Side-chain changes in a nanobody designed against a Bacillales transcriptional repressor

The target, a transcriptional repressor from Bacillales or possibly one domain of it, has the sequence: MMMNMAPVPDQYMDQLKARMEQCGIRWTKQRAAIINIFVVKGVGLLTAEEVFLAAKRKLPKLGMATVYRTLELCVKVRLLRKIFNDRTARYCLCPFEMNGDIHSL

The starting binder, a nanobody of 119 residues, has the sequence: QVQLVESGGGLVQPGGSLRLSCAASGSITGLLNFGWYRQAPGEQRESVASMNSNGLIAYADSVKGRFTISRDNAKNTVALQMNSLKPEDTAVYYCHALVQKGRIDRIYWGQGTQVTVSS

Backbone model:
Amino acid sequence: MMMNMAPVPDQYMDQLKARMEQCGIRWTKQRAAIINIFVVKGVGLLTAEEVFLAAKRKLPKLGMATVYRTLELCVKVRLLRKIFNDRTARYCLCPFEMNGDIHSL
Amino acid sequence: QVQLVESGGGLVQPGGSLRLSCAASGSITGLLNFGWYRQAPGEQRESVASMNSNGLIAYADSVKGRFTISRDNAKNTVALQMNSLKPEDTAVYYCHALVQKGRIDRIYWGQGTQVTVSS
């Protein structure tokens, strides 16, 4: 067998939750919904608007400002990476190190 | 320097299968994401399938259940098994890698390989 066992989306979400809480940041329903977009639809790089439209299907009252704040928070705590391409910010999941090693701030 | 080289494209009838392979030159350190994009004539390049360095896999909705991405770390290759091919899958398929180089992330693209699904 040449392949490692790949995490399933729910297991990956649990790991992301643990990492956010280890950074002292509360795991809210809105934050979970936004992060889940990257876990289930994280093919490629997503703009804030693409994330908003996808998450709003589950959370109709979700505002764009909440999406921006959540994306920037996730970049700050290294759950997401932010990449500029053609003056547009795009985001993707930041792979975490094995054993949960996180750089102190 | 990272070079990505695709292979396995070709002409196939609807319902057929193809296996694309992507080989990376040298060792890749700092790999964040590895995967496949495609572009049909007159359309924007779209993501098809990806795998991050933790092994999390995601697919575009249009290919779920038909395409499978896999990785061989020993051979430094990524493959895309494409089953139940449809004319809508006709496109140039590109391998891509997102790599952290120090404080910058770099995107590498392969040259592309043509996949044509036609009777």

The starting design meets the target at Tyr12 and Val39 in helices, Arg81 and Ile83 in strands, and Gly42, Val43 and Pro95 in loops. The binder's CDR1 and CDR2 loops gather around Pro95, with CDR2 extending to Tyr12 and Val43, while CDR3 covers Arg81 and Ile83. Residues are numbered sequentially along each chain, without an antibody numbering scheme. All the structures and binding effects described here are computed predictions, and none is measured. Each variant carries mutations in the binder and is compared with the baseline, the best design up to that point.

The first variant combines L32V and Y59W. The binder's Leu32, in CDR1, lies against the target's Arg81 and Pro95, while its Tyr59, in CDR2, has no lasting contact. Predicted affinity falls, and the mutations are dropped. The variant has no reliable placement on the target. Valine may be too short to span the two target residues, although the bulky tryptophan could also be responsible.

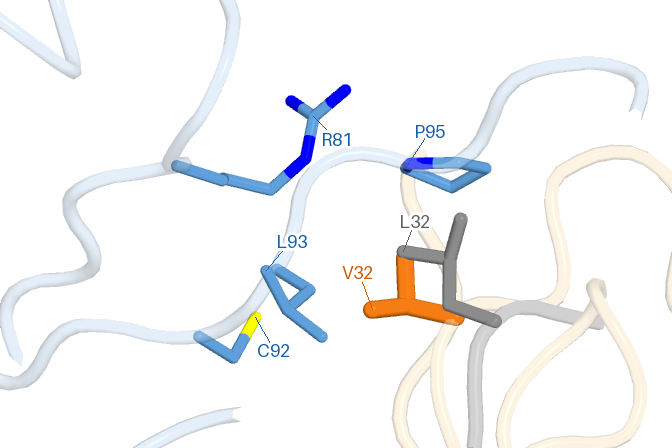
The L32V mutation near the target's Arg81, Cys92, Leu93 and Pro95, with the old side chain in gray, the new one in orange and target residues in blue. Each close-up shows one of several predicted models, with close polar atoms joined by dashes; some don't hold up in repeat predictions, and the text doesn't count them.

The next variant pairs I57A with A58N, both in CDR2. Ile57 makes no consistent contact, and Ala58 rests on the target's Gly42 and Val43. The modelled interaction gets weaker, and its geometry becomes uncertain. A polar amide is probably a poor partner for this small nonpolar patch, and trimming Ile57 may also unsettle the binder.

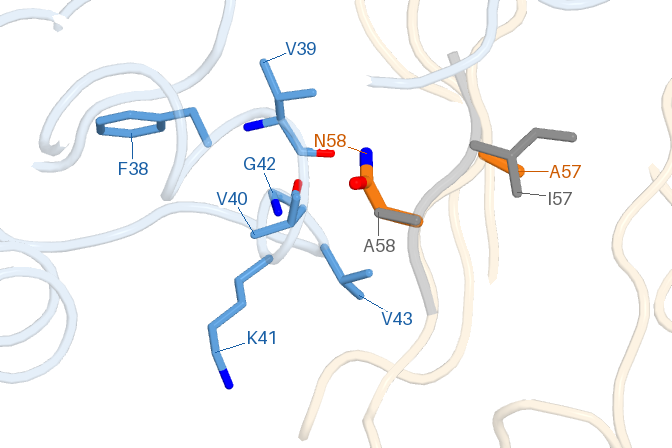
I57A and A58N, superimposed on the baseline pose, beside target residues Phe38 to Val43.

L32I and L56Y alter two binder leucines, the first touching the target's Arg81 and Pro95 and the second, in CDR2, touching Tyr12 and Val39. Predicted affinity drops, with no clear binding arrangement. Isoleucine, like valine, branches close to the backbone and may fit position 32 awkwardly. A rigid ring at position 56 may also crowd the target.

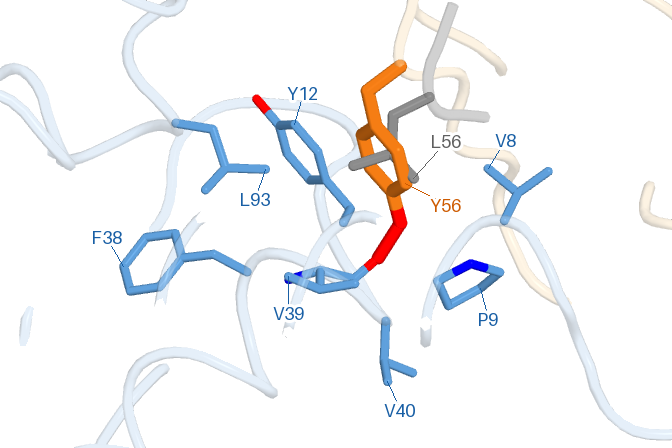
L56Y with the target's Pro9, Tyr12, Val39 and Leu93 among its surroundings.

L56S changes the same CDR2 leucine, and is joined by D105N in CDR3, where Asp105 forms a salt bridge with the target's Arg81. The result is a weaker modelled interaction that cannot be positioned with confidence. Serine offers little nonpolar surface, and asparagine keeps the shape of aspartate without its charge. Either loss could account for the result.

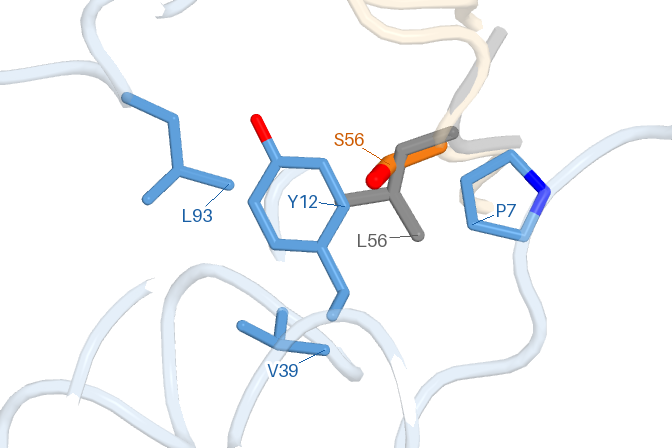
L56S, overlaid on the baseline pose, near the target's Pro7, Tyr12, Val39 and Leu93.

In the variant with N54R and A58F, both mutations lie in CDR2. Asn54 hydrogen-bonds to the target's Tyr12 and touches Tyr12 and Pro95, while Ala58 sits on Gly42 and Val43. Predicted affinity is lower, and no dependable complex emerges. Both replacements are much larger than the originals, so crowding is a plausible cause.

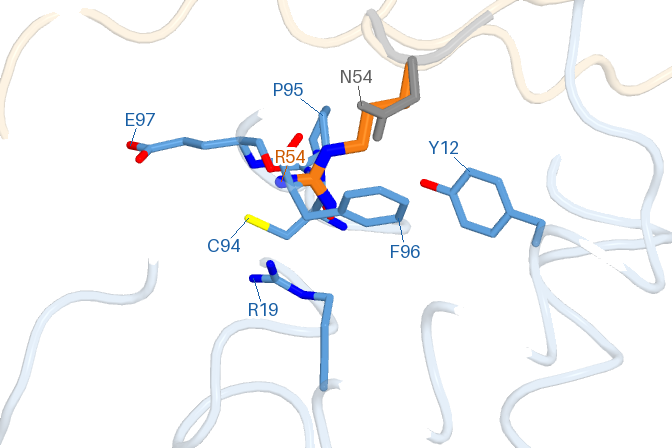
N54R, placed on the baseline pose, with the target's Tyr12, Arg19, Pro95 and Glu97.

Y59I and D105L replace the binder's Tyr59, which has no regular partner, and Asp105, which pairs with the target's Arg81. Again the modelled interaction gets weaker, and its contacts cannot be assigned. Leucine cannot form a salt bridge, which is the simplest explanation, though Y59I may contribute.

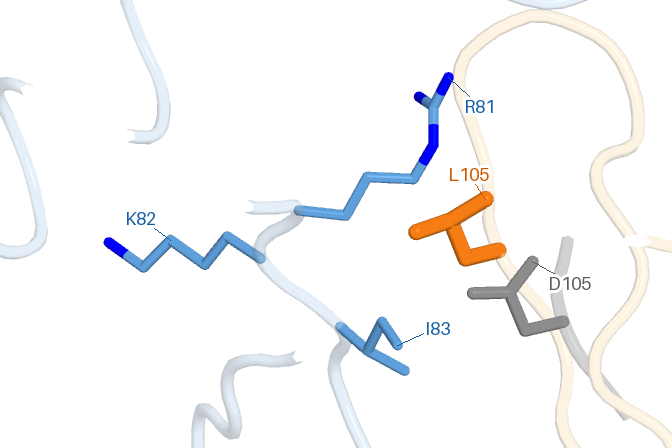
D105L beside the target's Arg81, Lys82 and Ile83.

The same two binder positions are changed by Y59V and D105Y. Predicted affinity falls here too, leaving the placement in doubt. An aromatic ring can stack against arginine, but there is no sign that this replaces the charge pair with the target's Arg81. As before, the effect of position 59 cannot be separated out.

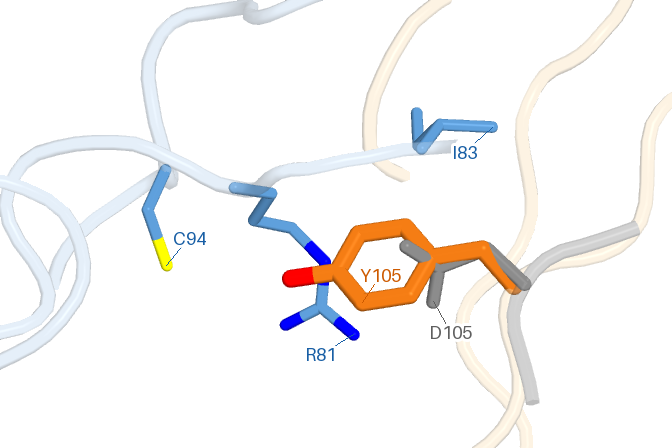
D105Y, superimposed on the baseline pose, near the target's Arg81, Ile83 and Cys94.

N54R returns with Q100R. The binder's Asn54 meets the target's Tyr12 and Pro95, and its Gln100, in CDR3, lies against Arg81. This pair weakens the modelled interaction and yields no trustworthy structure of the complex. Arg100 would bring a positive charge next to the target's arginine, and Arg54 may simply be too long for its site.

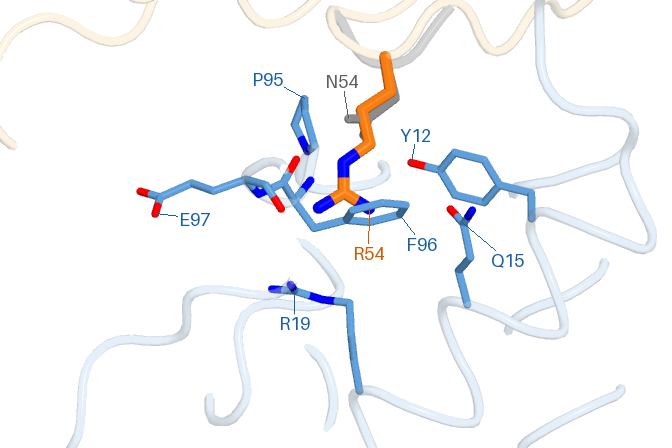
N54R, overlaid on the baseline pose, among the target's Tyr12, Gln15, Arg19, Pro95 and Glu97.

Another variant combines N52A and Q100Y. Asn52, in CDR2, hydrogen-bonds to the target's Tyr12 and touches Pro95, while Gln100 contacts Arg81. Predicted affinity declines, and the binder finds no well-defined position. Alanine removes a hydrogen-bonding group and puts nothing in its place, which may matter, as may the bulk of Tyr100.

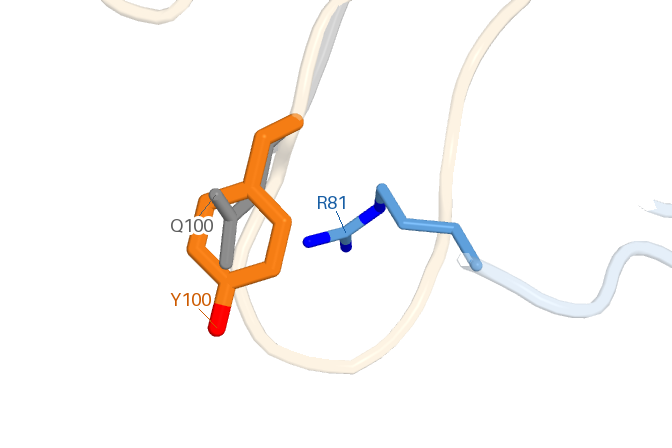
Q100Y, placed on the baseline pose, next to the target's Arg81.

L32Y and N52Y put tyrosines at two binder positions that both touch the target's Pro95, with Leu32 also contacting Arg81 and Asn52 bonding to Tyr12. The modelled interaction gets stronger, and this variant becomes the baseline. Tyr32 keeps both of the leucine's contacts and adds the target's Ile102. Tyr52 lies against Cys92, Leu93 and Pro95 and forms a hydrogen bond to the backbone of Leu93.

The binder shifts as a whole. Its Leu31 and Phe34 now touch the target's Leu105, with Leu31 also making a backbone hydrogen bond there, while Asn54 no longer rests on Tyr12 and Leu56 leaves Val39. Aromatic rings pack well against proline, so the gain probably reflects better coverage of Pro95 together with the new bond to Leu93. The share of each tyrosine is unknown.

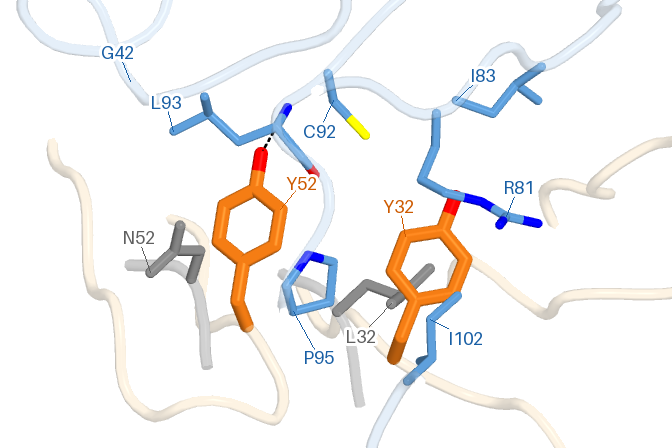
L32Y and N52Y with the target's Arg81, Cys92, Leu93, Pro95 and Ile102.

On this baseline, S53D and L56Y are tried in CDR2. Ser53 touches the target's His103, Ser104 and Leu105 and hydrogen-bonds to the backbone of His103, while Leu56 contacts Pro7 and Tyr12. Predicted affinity falls sharply, and the complex loses its defined geometry. Aspartate may be unable to donate the bond that serine makes. Tyrosine at position 56 has now accompanied two losses, consistent with limited room there.

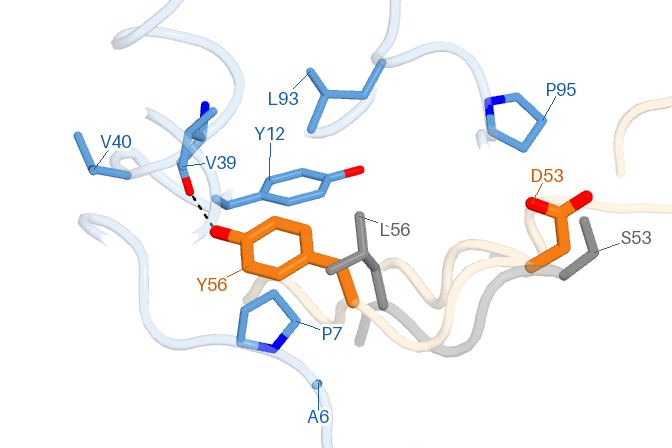
S53D and L56Y near the target's Pro7, Tyr12, Val39, Leu93 and Pro95.

The following variant carries I28E and N54D. Ile28, in CDR1, has no persistent contact, and Asn54 now touches only the target's Pro95. Predicted affinity rises, and both mutations are kept. Glu28 remains out of regular contact. Asp54 stays on Pro95, hydrogen-bonds to the backbone of the target's Phe96 and uses its own backbone to bond to Glu97.

Elsewhere, the binder's Tyr32 and Gln100 gain contact with the target's Met98, and Ser53 trades its bond to His103 for one to Glu97. Leu31 loses its backbone bond to the target's Leu105, and Phe34 its contact with that residue. A short carboxylate is well suited to accepting a bond from a backbone amide at the start of a helix, which makes Asp54 the likelier contributor, although neither mutation is tested alone.

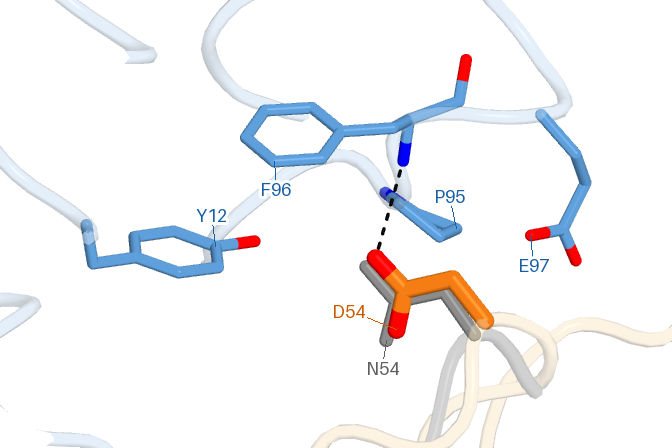
N54D beside the target's Tyr12, Pro95, Phe96 and Glu97.

Y52F and D105E are both conservative mutations. The binder's Tyr52 covers the target's Cys92, Leu93 and Pro95 and bonds to the Leu93 backbone. Its Asp105 touches Arg81, forms a salt bridge with it and shares a backbone hydrogen bond with Lys82. The modelled interaction gets much weaker, with no convincing fit. Phenylalanine lacks the tyrosine hydroxyl, and glutamate holds its charge one carbon farther out. At least one of these positions appears to need exact geometry.

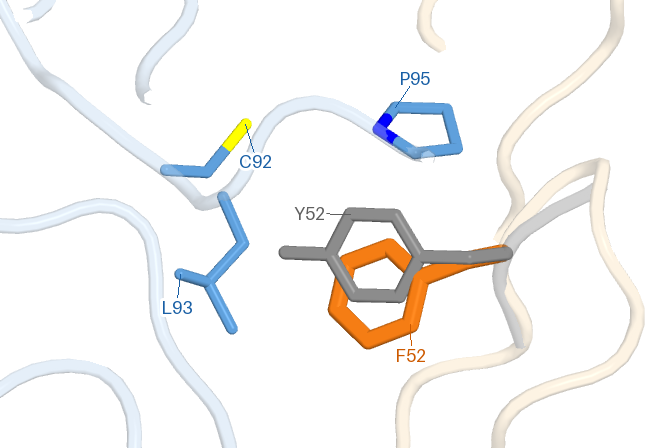
Y52F, superimposed on the baseline pose, with the target's Cys92, Leu93 and Pro95.

Y59F and R103W concern the edge of the interface. The binder's Tyr59 only grazes the target's Val43, and Arg103, in CDR3, just brushes Val75 and Lys82. Predicted affinity drops steeply, and the binding mode is unresolved. Such faint contacts do not explain a loss this large, though tryptophan might alter the shape of CDR3.

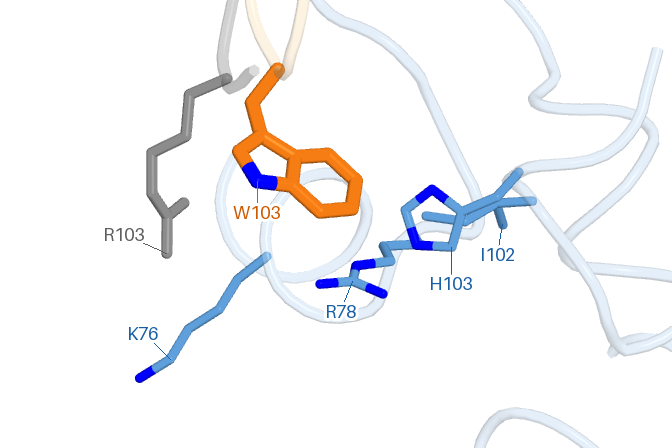
R103W near the target's Lys76, Arg78, Ile102 and His103.

Y52T and D54G shorten two CDR2 side chains. Tyr52 bonds to the backbone of the target's Leu93 and Asp54 to that of Phe96, and both touch Pro95. A far weaker modelled interaction follows, without a reliable orientation. Threonine probably cannot reach as far as tyrosine, and glycine removes the carboxylate while making the loop more flexible.

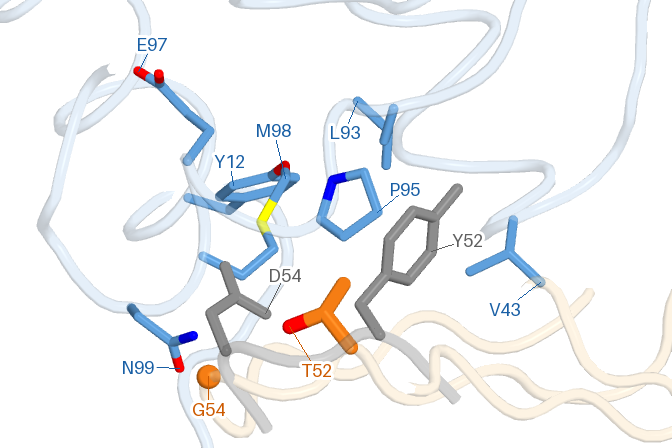
Y52T and D54G with the target's Tyr12, Leu93, Pro95, Glu97 and Met98.

A58I is paired with Y59F. The binder's Ala58 rests on the target's Gly42 and Val43, and Tyr59 makes only a glancing contact with Val43. Predicted affinity rises, giving a new baseline. Ile58 keeps the alanine's contacts and extends to Val39, while Phe59 remains marginal. The binder shifts again: Ser50 bonds to the backbone of the target's Val43, Asp61 forms a salt bridge with Lys41, and Asp105 touches Ile83. The binder's Ile104 leaves Ile83 and Phe84, and Asp105 loses its backbone bond to Lys82.

Isoleucine probably fills the nonpolar patch better than alanine, without the polarity of asparagine or the bulk of phenylalanine, although its effect is not isolated. The presence of Y59F here also points to R103W as the likelier cause of the earlier loss.

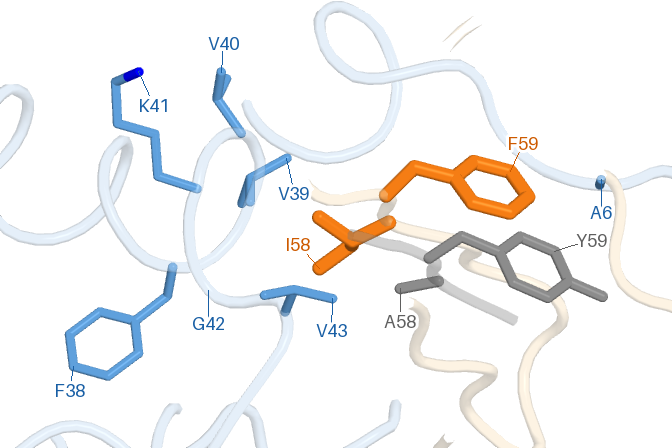
A58I and Y59F beside the target's Ala6 and residues Phe38 to Val43.

This baseline is the best design overall, carrying I28E, L32Y, N52Y, N54D, A58I and Y59F. Its predicted affinity is far above that of the start, and its interface is modelled with confidence. Its sequence is: QVQLVESGGGLVQPGGSLRLSCAASGSETGLYNFGWYRQAPGEQRESVASMYSDGLIIFADSVKGRFTISRDNAKNTVALQMNSLKPEDTAVYYCHALVQKGRIDRIYWGQGTQVTVSS

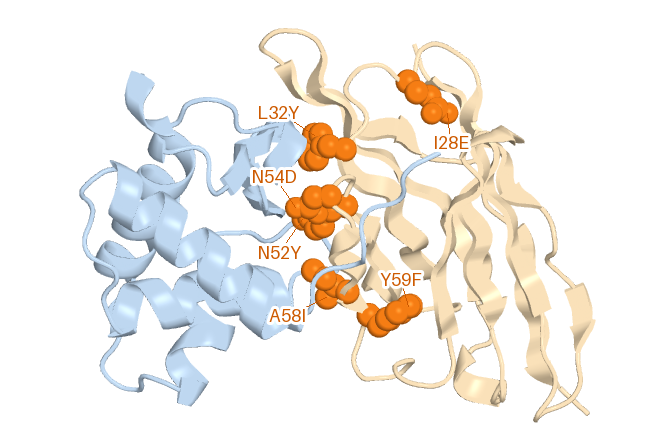
The final complex, with the target in pale blue, the binder in pale orange and the side chains that differ from the start as orange spheres.

The predictions favor a binder that surrounds the target's Pro95 with tyrosines at positions 32 and 52, the first also reaching Arg81, Cys92 and Met98 and the second bonding to the Leu93 backbone. They favor a short hydrogen-bond acceptor at position 54, where aspartate engages Tyr12 and the Phe96 backbone despite the like charge of nearby Glu97. Medium-sized aliphatic side chains suit the nonpolar patches: the binder's Leu56 on Pro7 and Tyr12, Ile58 on Val39, Gly42 and Val43, and Leu98 and Ile107 on Leu45 and Ile83. The target's Arg81 is best met by Asp105, with neutral Gln100 alongside, and its Lys41 pairs with Asp61 of the binder framework.

The predictions disfavor replacing the binder's Tyr52 or Asp105, even with close relatives, and they disfavor valine or isoleucine at position 32, arginine or glycine at 54, serine or tyrosine at 56, asparagine or phenylalanine at 58, arginine or tyrosine at 100, and tryptophan at 103. Because every mutation is tested with a partner, each of these preferences remains an inference.